Engineer: The target is a DUF1643 domain-containing protein from Cyanophyceae.

Its sequence: MSAAIAPDGLYRYSLTRVWDTDLPCIGFIMLNPSTADATKDDPTIRRCINFARNWGYGSIEVGNLFAYRATDWLVLRRVFDPVGCENDSYLMRMQQSVEKIVIGWGNYGSWQQRDKSVLGFLSQGQVLHCLGVTLQGQPRHPLYVRGGAVLIPYREPGVVGGGSWKIPANN

The starting minibinder: QSEEERNIDRVVDVMEKYEELLEKYSDDLMHKLMFAGLEYLDKGDYSDEDLFEFMEEKAKEFIAEQ

Structure prediction before any mutation:
Amino acid sequence: MSAAIAPDGLYRYSLTRVWDTDLPCIGFIMLNPSTADATKDDPTIRRCINFARNWGYGSIEVGNLFAYRATDWLVLRRVFDPVGCENDSYLMRMQQSVEKIVIGWGNYGSWQQRDKSVLGFLSQGQVLHCLGVTLQGQPRHPLYVRGGAVLIPYREPGVVGGGSWKIPANN
Amino acid sequence: QSEEERNIDRVVDVMEKYEELLEKYSDDLMHKLMFAGLEYLDKGDYSDEDLFEFMEEKAKEFIAEQ
């Protein structure tokens, strides 16, 4: 069990939990880290472990859209650099260490267009999965999903500026 | 299935009844309500009806704070 935490303690770029080294690893990408660290789990991390065990995986690797550690959204919104300078490189490396990536960042994932940025560099040749989608089309956070949920492929919401204006047909 | 996993499912079942309302207000409201429900169940051996009534009152309180 480990975590990659910046020297100042403010950013967590990666968290890993291993219970069976003979089974593959599954990745989770959520909104931002809370209180879990190298030796302590929170309810979200325990939920991810239970999903992964039920699906037949032996370990998880956890990343986030924003690496800044905060339990309160209002705190996260006020941070100058919520992403963290190493976060993109940790997310790109996750692709090489995990069999599958599950995204679950919720509706706040659109903040700063982080969802689009991360989808842009991860989904080039890899199908991302989720546990379901919100009414706004974002991947659901694991805490908001029943324990028996199955993975489905994630499909991005419609085009930007998706007004529903019907253009009259011309002859 | 652990007690924590069962409690998460119980809270999720209640939140699903309010999904449209909760998403209208914010993910922050959903977060507050989720953890209020889990904390409530952690303090005692409550029924589904007790949980529902507790979370309904909390949802009203949180919405009024918006």
């Amino acid at each position: 069990m480990s975590a990659a935490i910046a020297p100042d303690g403010l950013y967590r770029y990666s968290l890993t939990r291993v219970w069976d080294t003979d089974l593959p690893c599954i990745g989770f990408i959520m909104l931002n880290p809370s209180t879990a660290d190298a030796t302590k789990d929170d309810p979200t991390i325990r939920r991810c472990i239970n999903f992964a065990r039920n699906w037949g995986y032996g370990s998880i690797e956890v990343g986030n859209l924003f690496a800044y550690r905060a339990t309160d959204w209002l705190v996260l919104r006020r941070v100058f650099d919520p992403v963290g300078c190493e976060n993109d490189s940790y997310l790109m490396r996750m692709q090489q260490s995990v069999e599958k990536i599950v995204i679950g960042w919720g509706n706040y994932g659109s903040w700063q267009q982080r969802d689009k940025s991360v989808l842009g560099f991860l989904s080039q040749g890899q199908v991302l999965h989720c546990l379901g989608v919100t009414l706004q089309g974002q991947p659901r956070h694991p805490l908001y999903v029943r324990g028996g949920a199955v993975l489905i492929p994630y499909r991005e919401p419609g085009v930007v500026g998706g007004g529903s204006w019907k253009i009259p047909a011309n002859n | 299935q652990s007690e924590e996993e069962r409690n998460i499912d119980r809270v999720v079942d209640v939140m699903e009844k309010y999904e449209e309302l909760l998403e209208k207000y914010s993910d922050d409201l959903m977060h507050k309500l989720m953890f209020a429900g889990l904390e409530y169940l952690d303090k005692g051996d409550y029924s589904d009806e007790d949980l529902f009534e507790f979370m309904e009152e909390k949802a009203k309180e949180f919405i009024a704070e918006q």

Analyst: None of these binders has been made or assayed, so every structure and binding effect here is a prediction.

Engineer: What does E23W do in the binder's first helix?

Analyst: It is expected to hurt, so the starting design remains our reference, the best so far. Binder E23 rests against target T134 and L135 and hydrogen-bonds to the L135 backbone. Tryptophan gives that up to lie against target N107, and binder D28 loses its packing against target Y108. The ring probably cannot make up for the lost polar anchor.

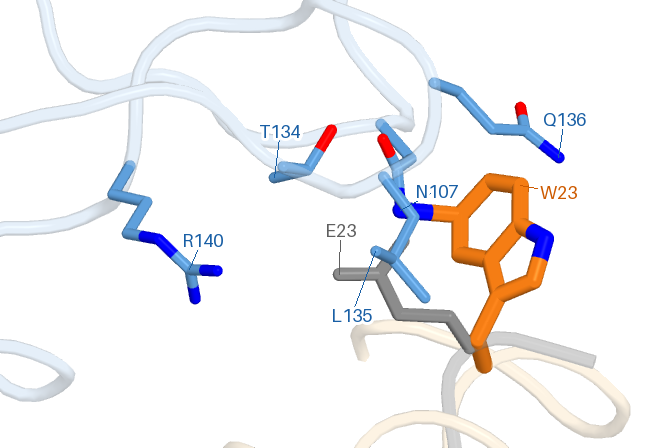
Binder swap E23W near target N107, T134 and L135, with the old side chain gray, the new one orange and target residues blue. Throughout, dashed lines are the polar contacts of just the one model drawn; only those that persist from model to model count as bonds in the text.

Engineer: How about V12D, in the same helix?

Analyst: That is predicted to weaken binding sharply. Binder V12 nestles against target Y144 and V145. Aspartate keeps Y144 and forms a salt bridge with target R47, but loses V145, and binder E23 loses its backbone bond to target L135. Putting a charge in this greasy spot likely costs more than the bridge returns.

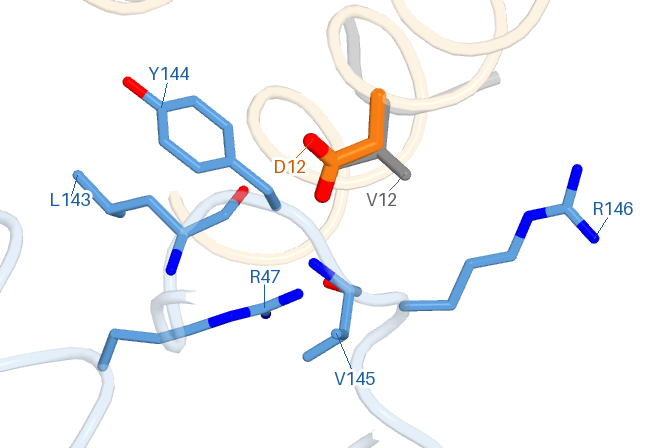
Binder swap V12D with target R47, Y144 and V145.

Engineer: And I8M together with M30E and M34F in the second helix?

Analyst: This design is predicted to strengthen binding and becomes the reference. Binder M8 keeps target R47 and L143 and also reaches P43. Binder E30 still lies against target Y144, and F34 against L143 and Y144. A longer chain and an aromatic ring may cover this nonpolar surface better, though no single swap can take the credit.

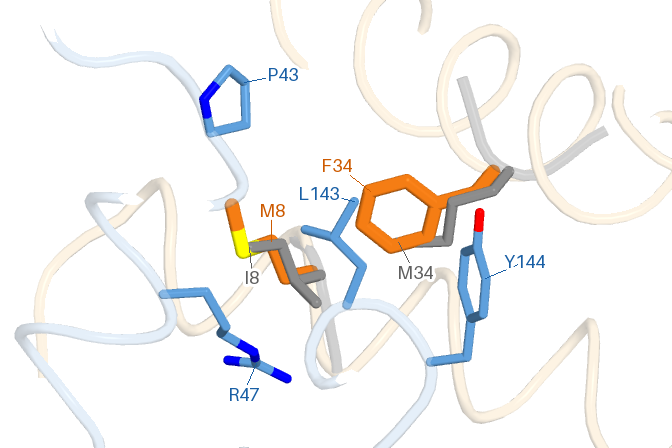
Binder swaps I8M and M34F with target P43, R47, L143 and Y144.

Engineer: What happens with S26K, in the binder's loop?

Analyst: It is predicted to destabilize the complex severely. Both serine and lysine touch target Y108, but nearby binder D28 loses its backbone hydrogen bond to that tyrosine. Binder E23 gains a bond to target N107, apparently too little compensation. The long side chain may disturb the turn into the second helix.

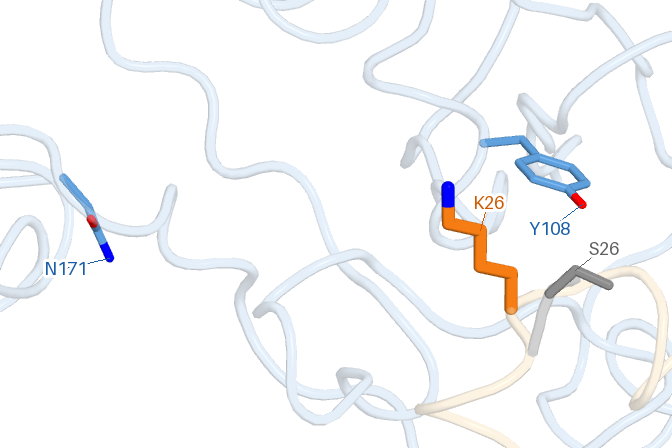
Binder swap S26K with target Y108 and N171.

Engineer: Suppose the swaps are E4S, D9N and D13E.

Analyst: Together they are expected to hurt. Binder S4 loses the salt bridge to target R46. Binder N9 hydrogen-bonds to target R47 and the G147 backbone, but gives up the bridges to R47 and R146. Binder E13 and E16 both pair with target R146, yet removing acids from this arginine-rich patch seems to matter more.

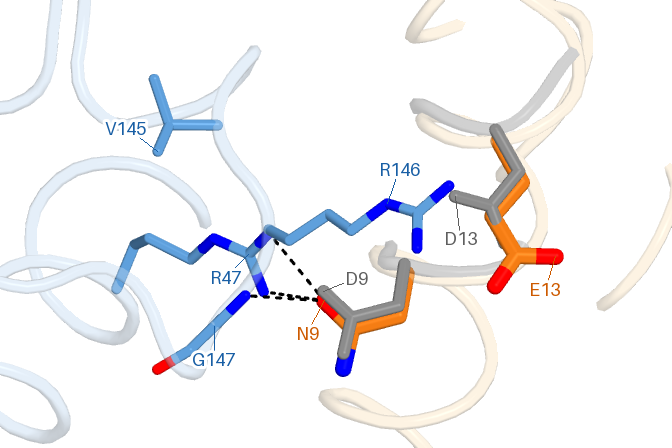
Binder swaps D9N and D13E with target R47, R146 and G147.

Engineer: What about E5Q alone?

Analyst: It is predicted to stabilize the complex and is carried forward. Binder Q5 trades a salt bridge with target R47 for hydrogen bonding and packing against it, while keeping its bond to target N50. Binder V12 also gains contact with target R146. Here a well-fitted neutral amide appears to be worth more than a charge pair.

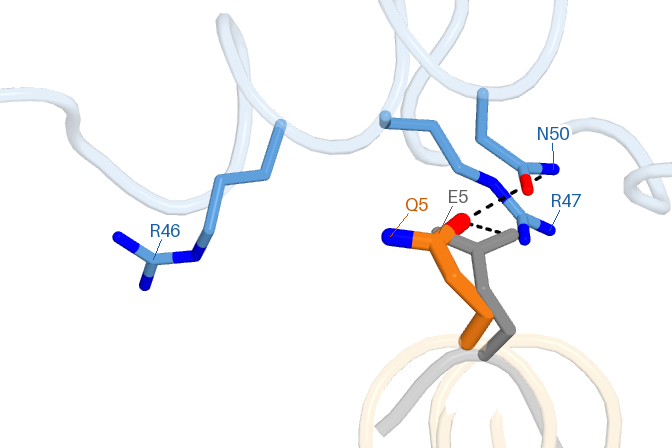
Binder swap E5Q with target R46, R47 and N50.

Engineer: How does D13E fare with Y25A and S26G?

Analyst: The combination is predicted to be advantageous, making it the new reference. The longer binder E13 keeps its salt bridge to target R146 and now lies against it too. Binder E16 gains a bridge to that arginine, and E23 a hydrogen bond to target N107. Binder position 25 makes no lasting contact before or after, and 26 only grazes target Y108, so any contribution from them may come through the turn's shape.

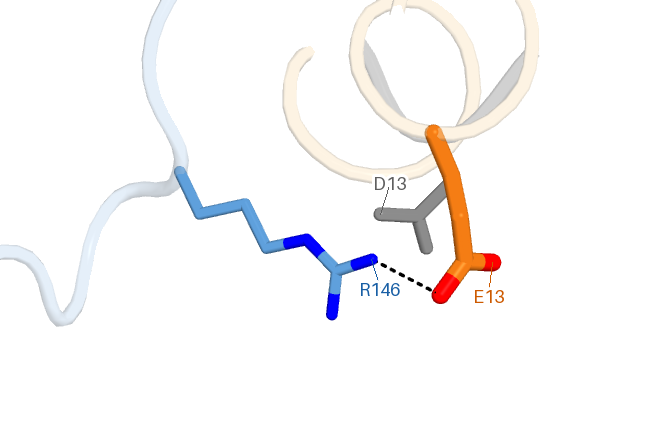
Binder swap D13E with target R146.

Engineer: What is the effect of E30S?

Analyst: It is predicted to be tolerated, with no real change, so the reference keeps E30. Serine touches target Y144 as glutamate does. Binder H31 gains a backbone hydrogen bond to that tyrosine, while binder M8 slips off target L143. Neither charge nor length seems essential at position 30.

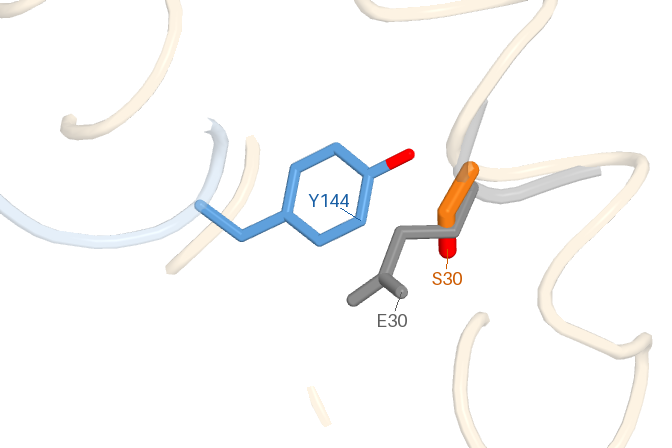
Binder swap E30S with target Y144.

Engineer: And F34L?

Analyst: Leucine is predicted to weaken binding. It meets the same target residues, L143 and Y144, but perhaps covers them less fully than a broad, flat ring. Farther off, binder E23 loses a hydrogen bond to target Q136, and binder D28 loses contact with target W73.

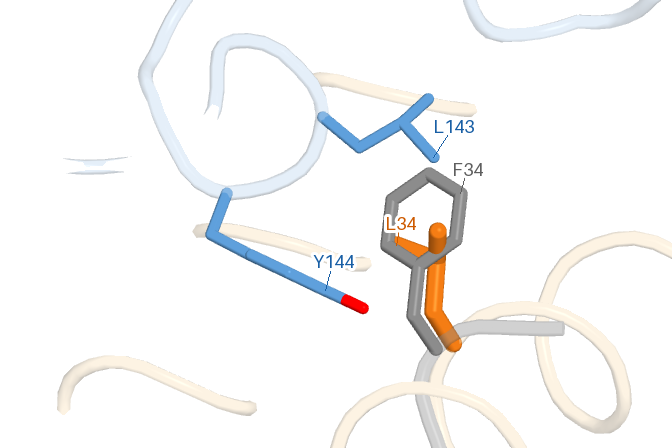
Binder swap F34L with target L143 and Y144.

Engineer: What if F34L comes with Q5R and E30I?

Analyst: That design is predicted to be very damaging. Binder R5 loses glutamine's hydrogen bonds to target R47 and N50 and only brushes R47, plausibly because the positive charges repel. Binder I30 and L34 keep their positions' contacts, while M8 loses target P43. The drop exceeds that of F34L alone, which suggests position 5 without excluding 30.

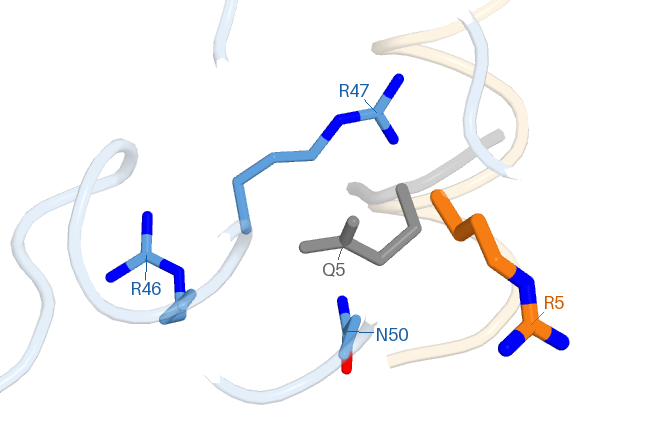
Binder swap Q5R with target R46, R47 and N50.

Engineer: How do Q5D, D28N and F34Y compare with the reference?

Analyst: They are expected to hurt. Binder D5 bridges to target R47 and bonds to N50, but no longer lies against R47. Binder N28 removes a like-charge pairing with target D72, and Y34 retains target L143 and Y144. Meanwhile binder M8 loses target L143 and binder V12 loses target R146, so looser packing may outweigh the better-matched charges.

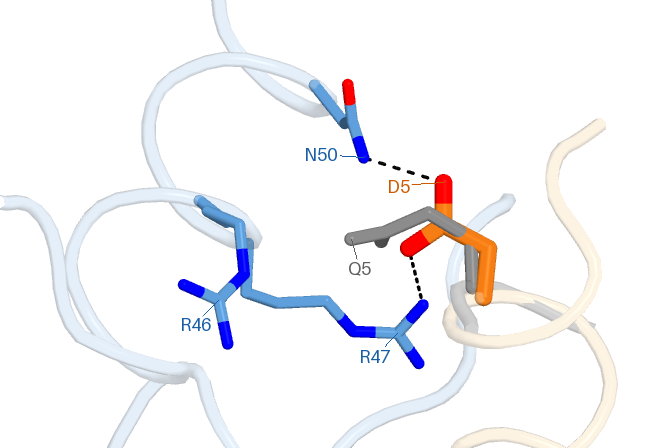
Binder swap Q5D with target R46, R47 and N50.

Engineer: What about Q5E, E23V and F35M?

Analyst: These are predicted to weaken binding greatly. Q5E reverses an earlier gain, restoring the salt bridge to target R47 at the expense of packing. Binder V23 still touches target L135, but cannot reproduce glutamate's hydrogen bonds to N107, Q136 and the L135 backbone. Binder M35 keeps target P43 and loses L143. Any of these could contribute.

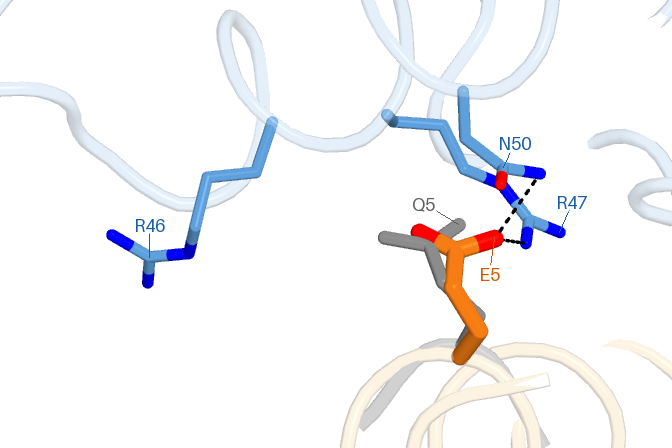
Binder swap Q5E with target R46, R47 and N50.

Engineer: And a design with E4D, V12G and E23R?

Analyst: It is predicted to destabilize the complex substantially. Binder D4 keeps the bridge to target R46 but loses the packing. Glycine at 12 has no side chain to fill the space by target Y144, V145 and R146, and may also loosen the helix. Binder R23 loses glutamate's hydrogen bonds, and the bridges from binder E16 and E19 to target R146 and R140 disappear.

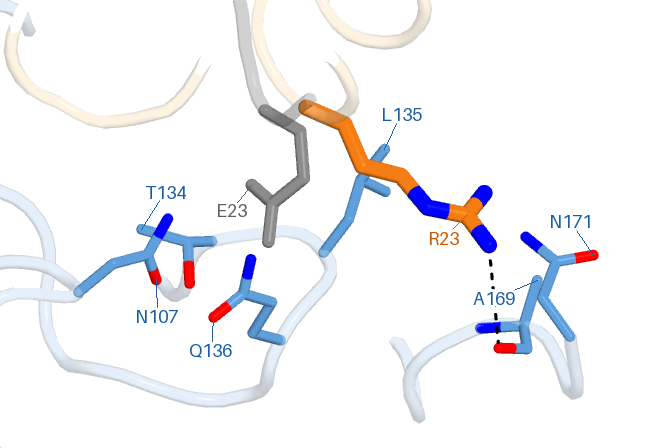
Binder swap E23R with target N107, L135 and Q136.

Engineer: What do E3L, F35M and D42A do?

Analyst: They are predicted to leave binding about the same, and the reference stands. Binder positions 3 and 42 have no persistent target contact either way. Binder M35 again holds target P43 without L143, and binder H31 gains a hydrogen bond to target Y144. This suggests that F35M is not the main problem when combined with Q5E and E23V.

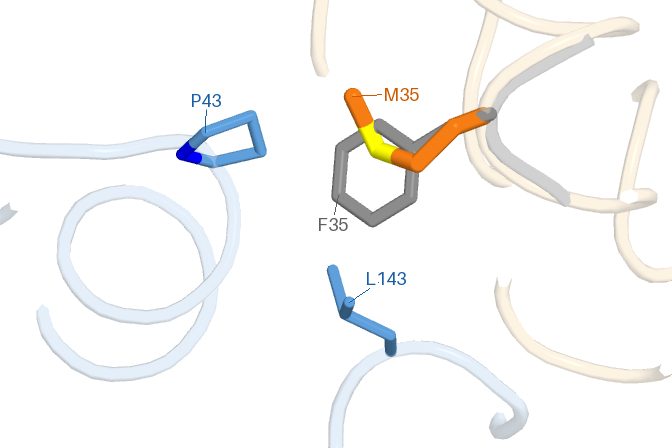
Binder swap F35M with target P43 and L143.

Engineer: How about M8I, E20R and F35Y?

Analyst: This set is predicted to be tolerated, without displacing the reference. Binder I8 keeps target R47 but loses P43 and L143, both of which binder Y35 still covers. Binder position 20 only skims target L135 with either charge. Methionine's extra reach at 8 therefore seems dispensable, at least in this combination.

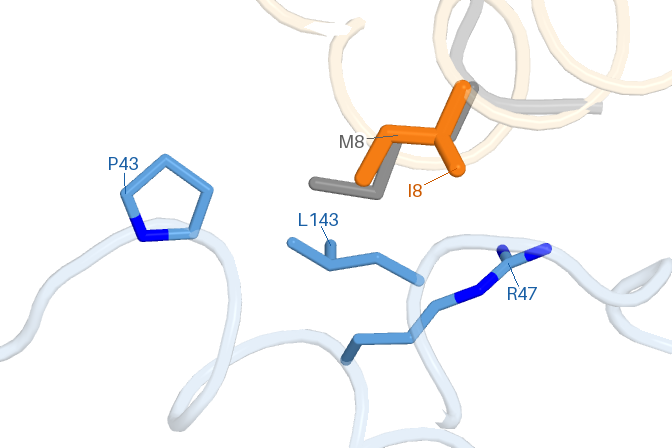
Binder swap M8I with target P43, R47 and L143.

Engineer: What follows from E23M, F34M and F35Q?

Analyst: The design is predicted to be damaging. Binder M23 touches target L135 but makes no hydrogen bonds, M34 stays against target L143 and Y144, and polar Q35 lets go of target P43 and L143. Binder Q5 also loses its bond to target N50. Both polar anchoring and nonpolar coverage probably suffer.

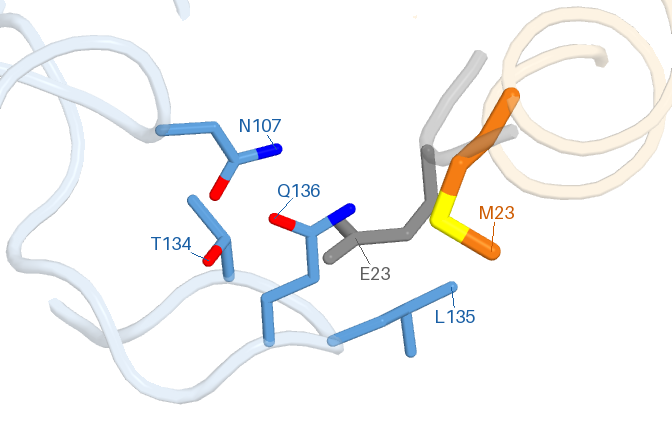
Binder swap E23M with target N107, L135 and Q136.

Engineer: And Q5Y, M8W and E23W?

Analyst: They are expected to hurt badly. Binder Y5 touches target N50 without glutamine's hydrogen bonds, and W8 loses target L143. Binder W23 bonds to target Q136 but loses N107 and L135, while binder D28 comes away from target Y108. The large rings may simply not fit where slimmer chains do.

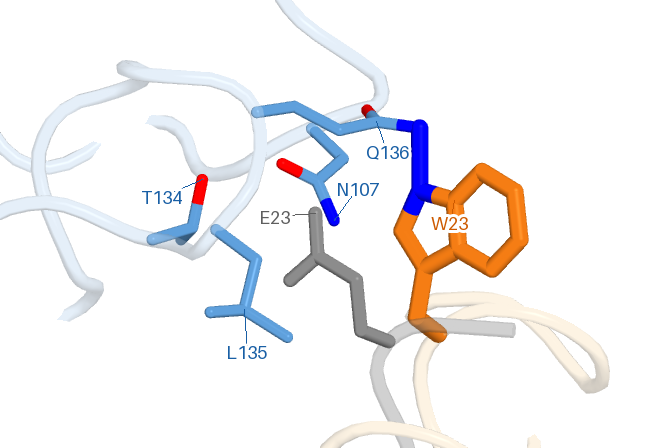
Binder swap E23W with target N107, L135 and Q136.

Engineer: What does F34H do?

Analyst: Histidine is predicted to weaken binding. It sits against target L143 and Y144 just as phenylalanine does, so the contacts do not explain the result. A smaller, more polar ring may suit this hydrophobic patch less well.

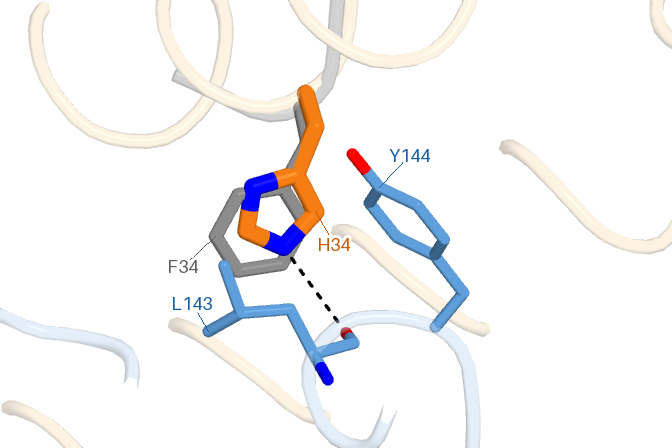
Binder swap F34H with target L143 and Y144.

Engineer: Which design comes out best overall?

Analyst: The one carrying E5Q, I8M, D13E, Y25A, S26G, M30E and M34F. It is predicted to bind far better than the start, with a confidently modelled interface.

Its sequence: QSEEQRNMDRVVEVMEKYEELLEKAGDDLEHKLFFAGLEYLDKGDYSDEDLFEFMEEKAKEFIAEQ

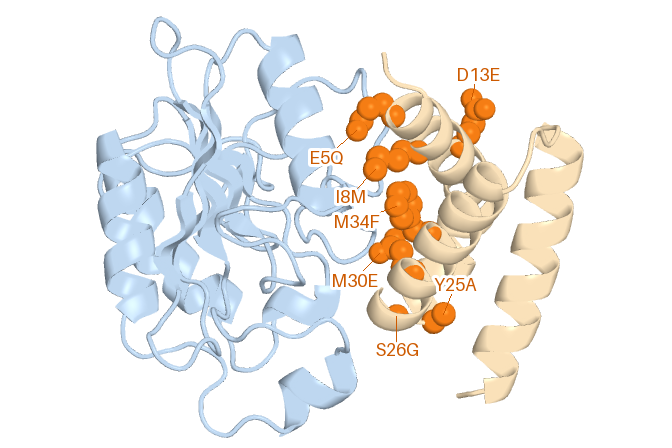
The whole final complex, with the target pale blue, the binder pale orange and side chains that differ from the start as orange spheres.

Engineer: So what does this target want from a binder?

Analyst: The predictions favor a nonpolar center over target P43, L143, Y144 and V145. That means valine at binder position 12 and phenylalanine at 34, with more latitude at 8, where methionine or isoleucine serves, and at 35, where phenylalanine, tyrosine or methionine does.

Around that center, they favor acids at binder 4, 9, 13, 16 and 19, facing target R46, R47, R146 and R140, although that evidence comes from contacts and combined swaps. Binder 5 does best as neutral glutamine, bonding to target R47 and N50. Binder 23 does best as glutamate, bonding to target N107, L135 and Q136. A small residue at binder 26 appears to suit the turn that presents D27 and D28 to target Y108.

The predictions argue against aspartate at binder 12, lysine at 26, tryptophan at 23, and leucine or histidine at 34. Less directly, they disfavor glycine at 12, arginine or tyrosine at 5, and other swaps that strip position 23 of its hydrogen bonds.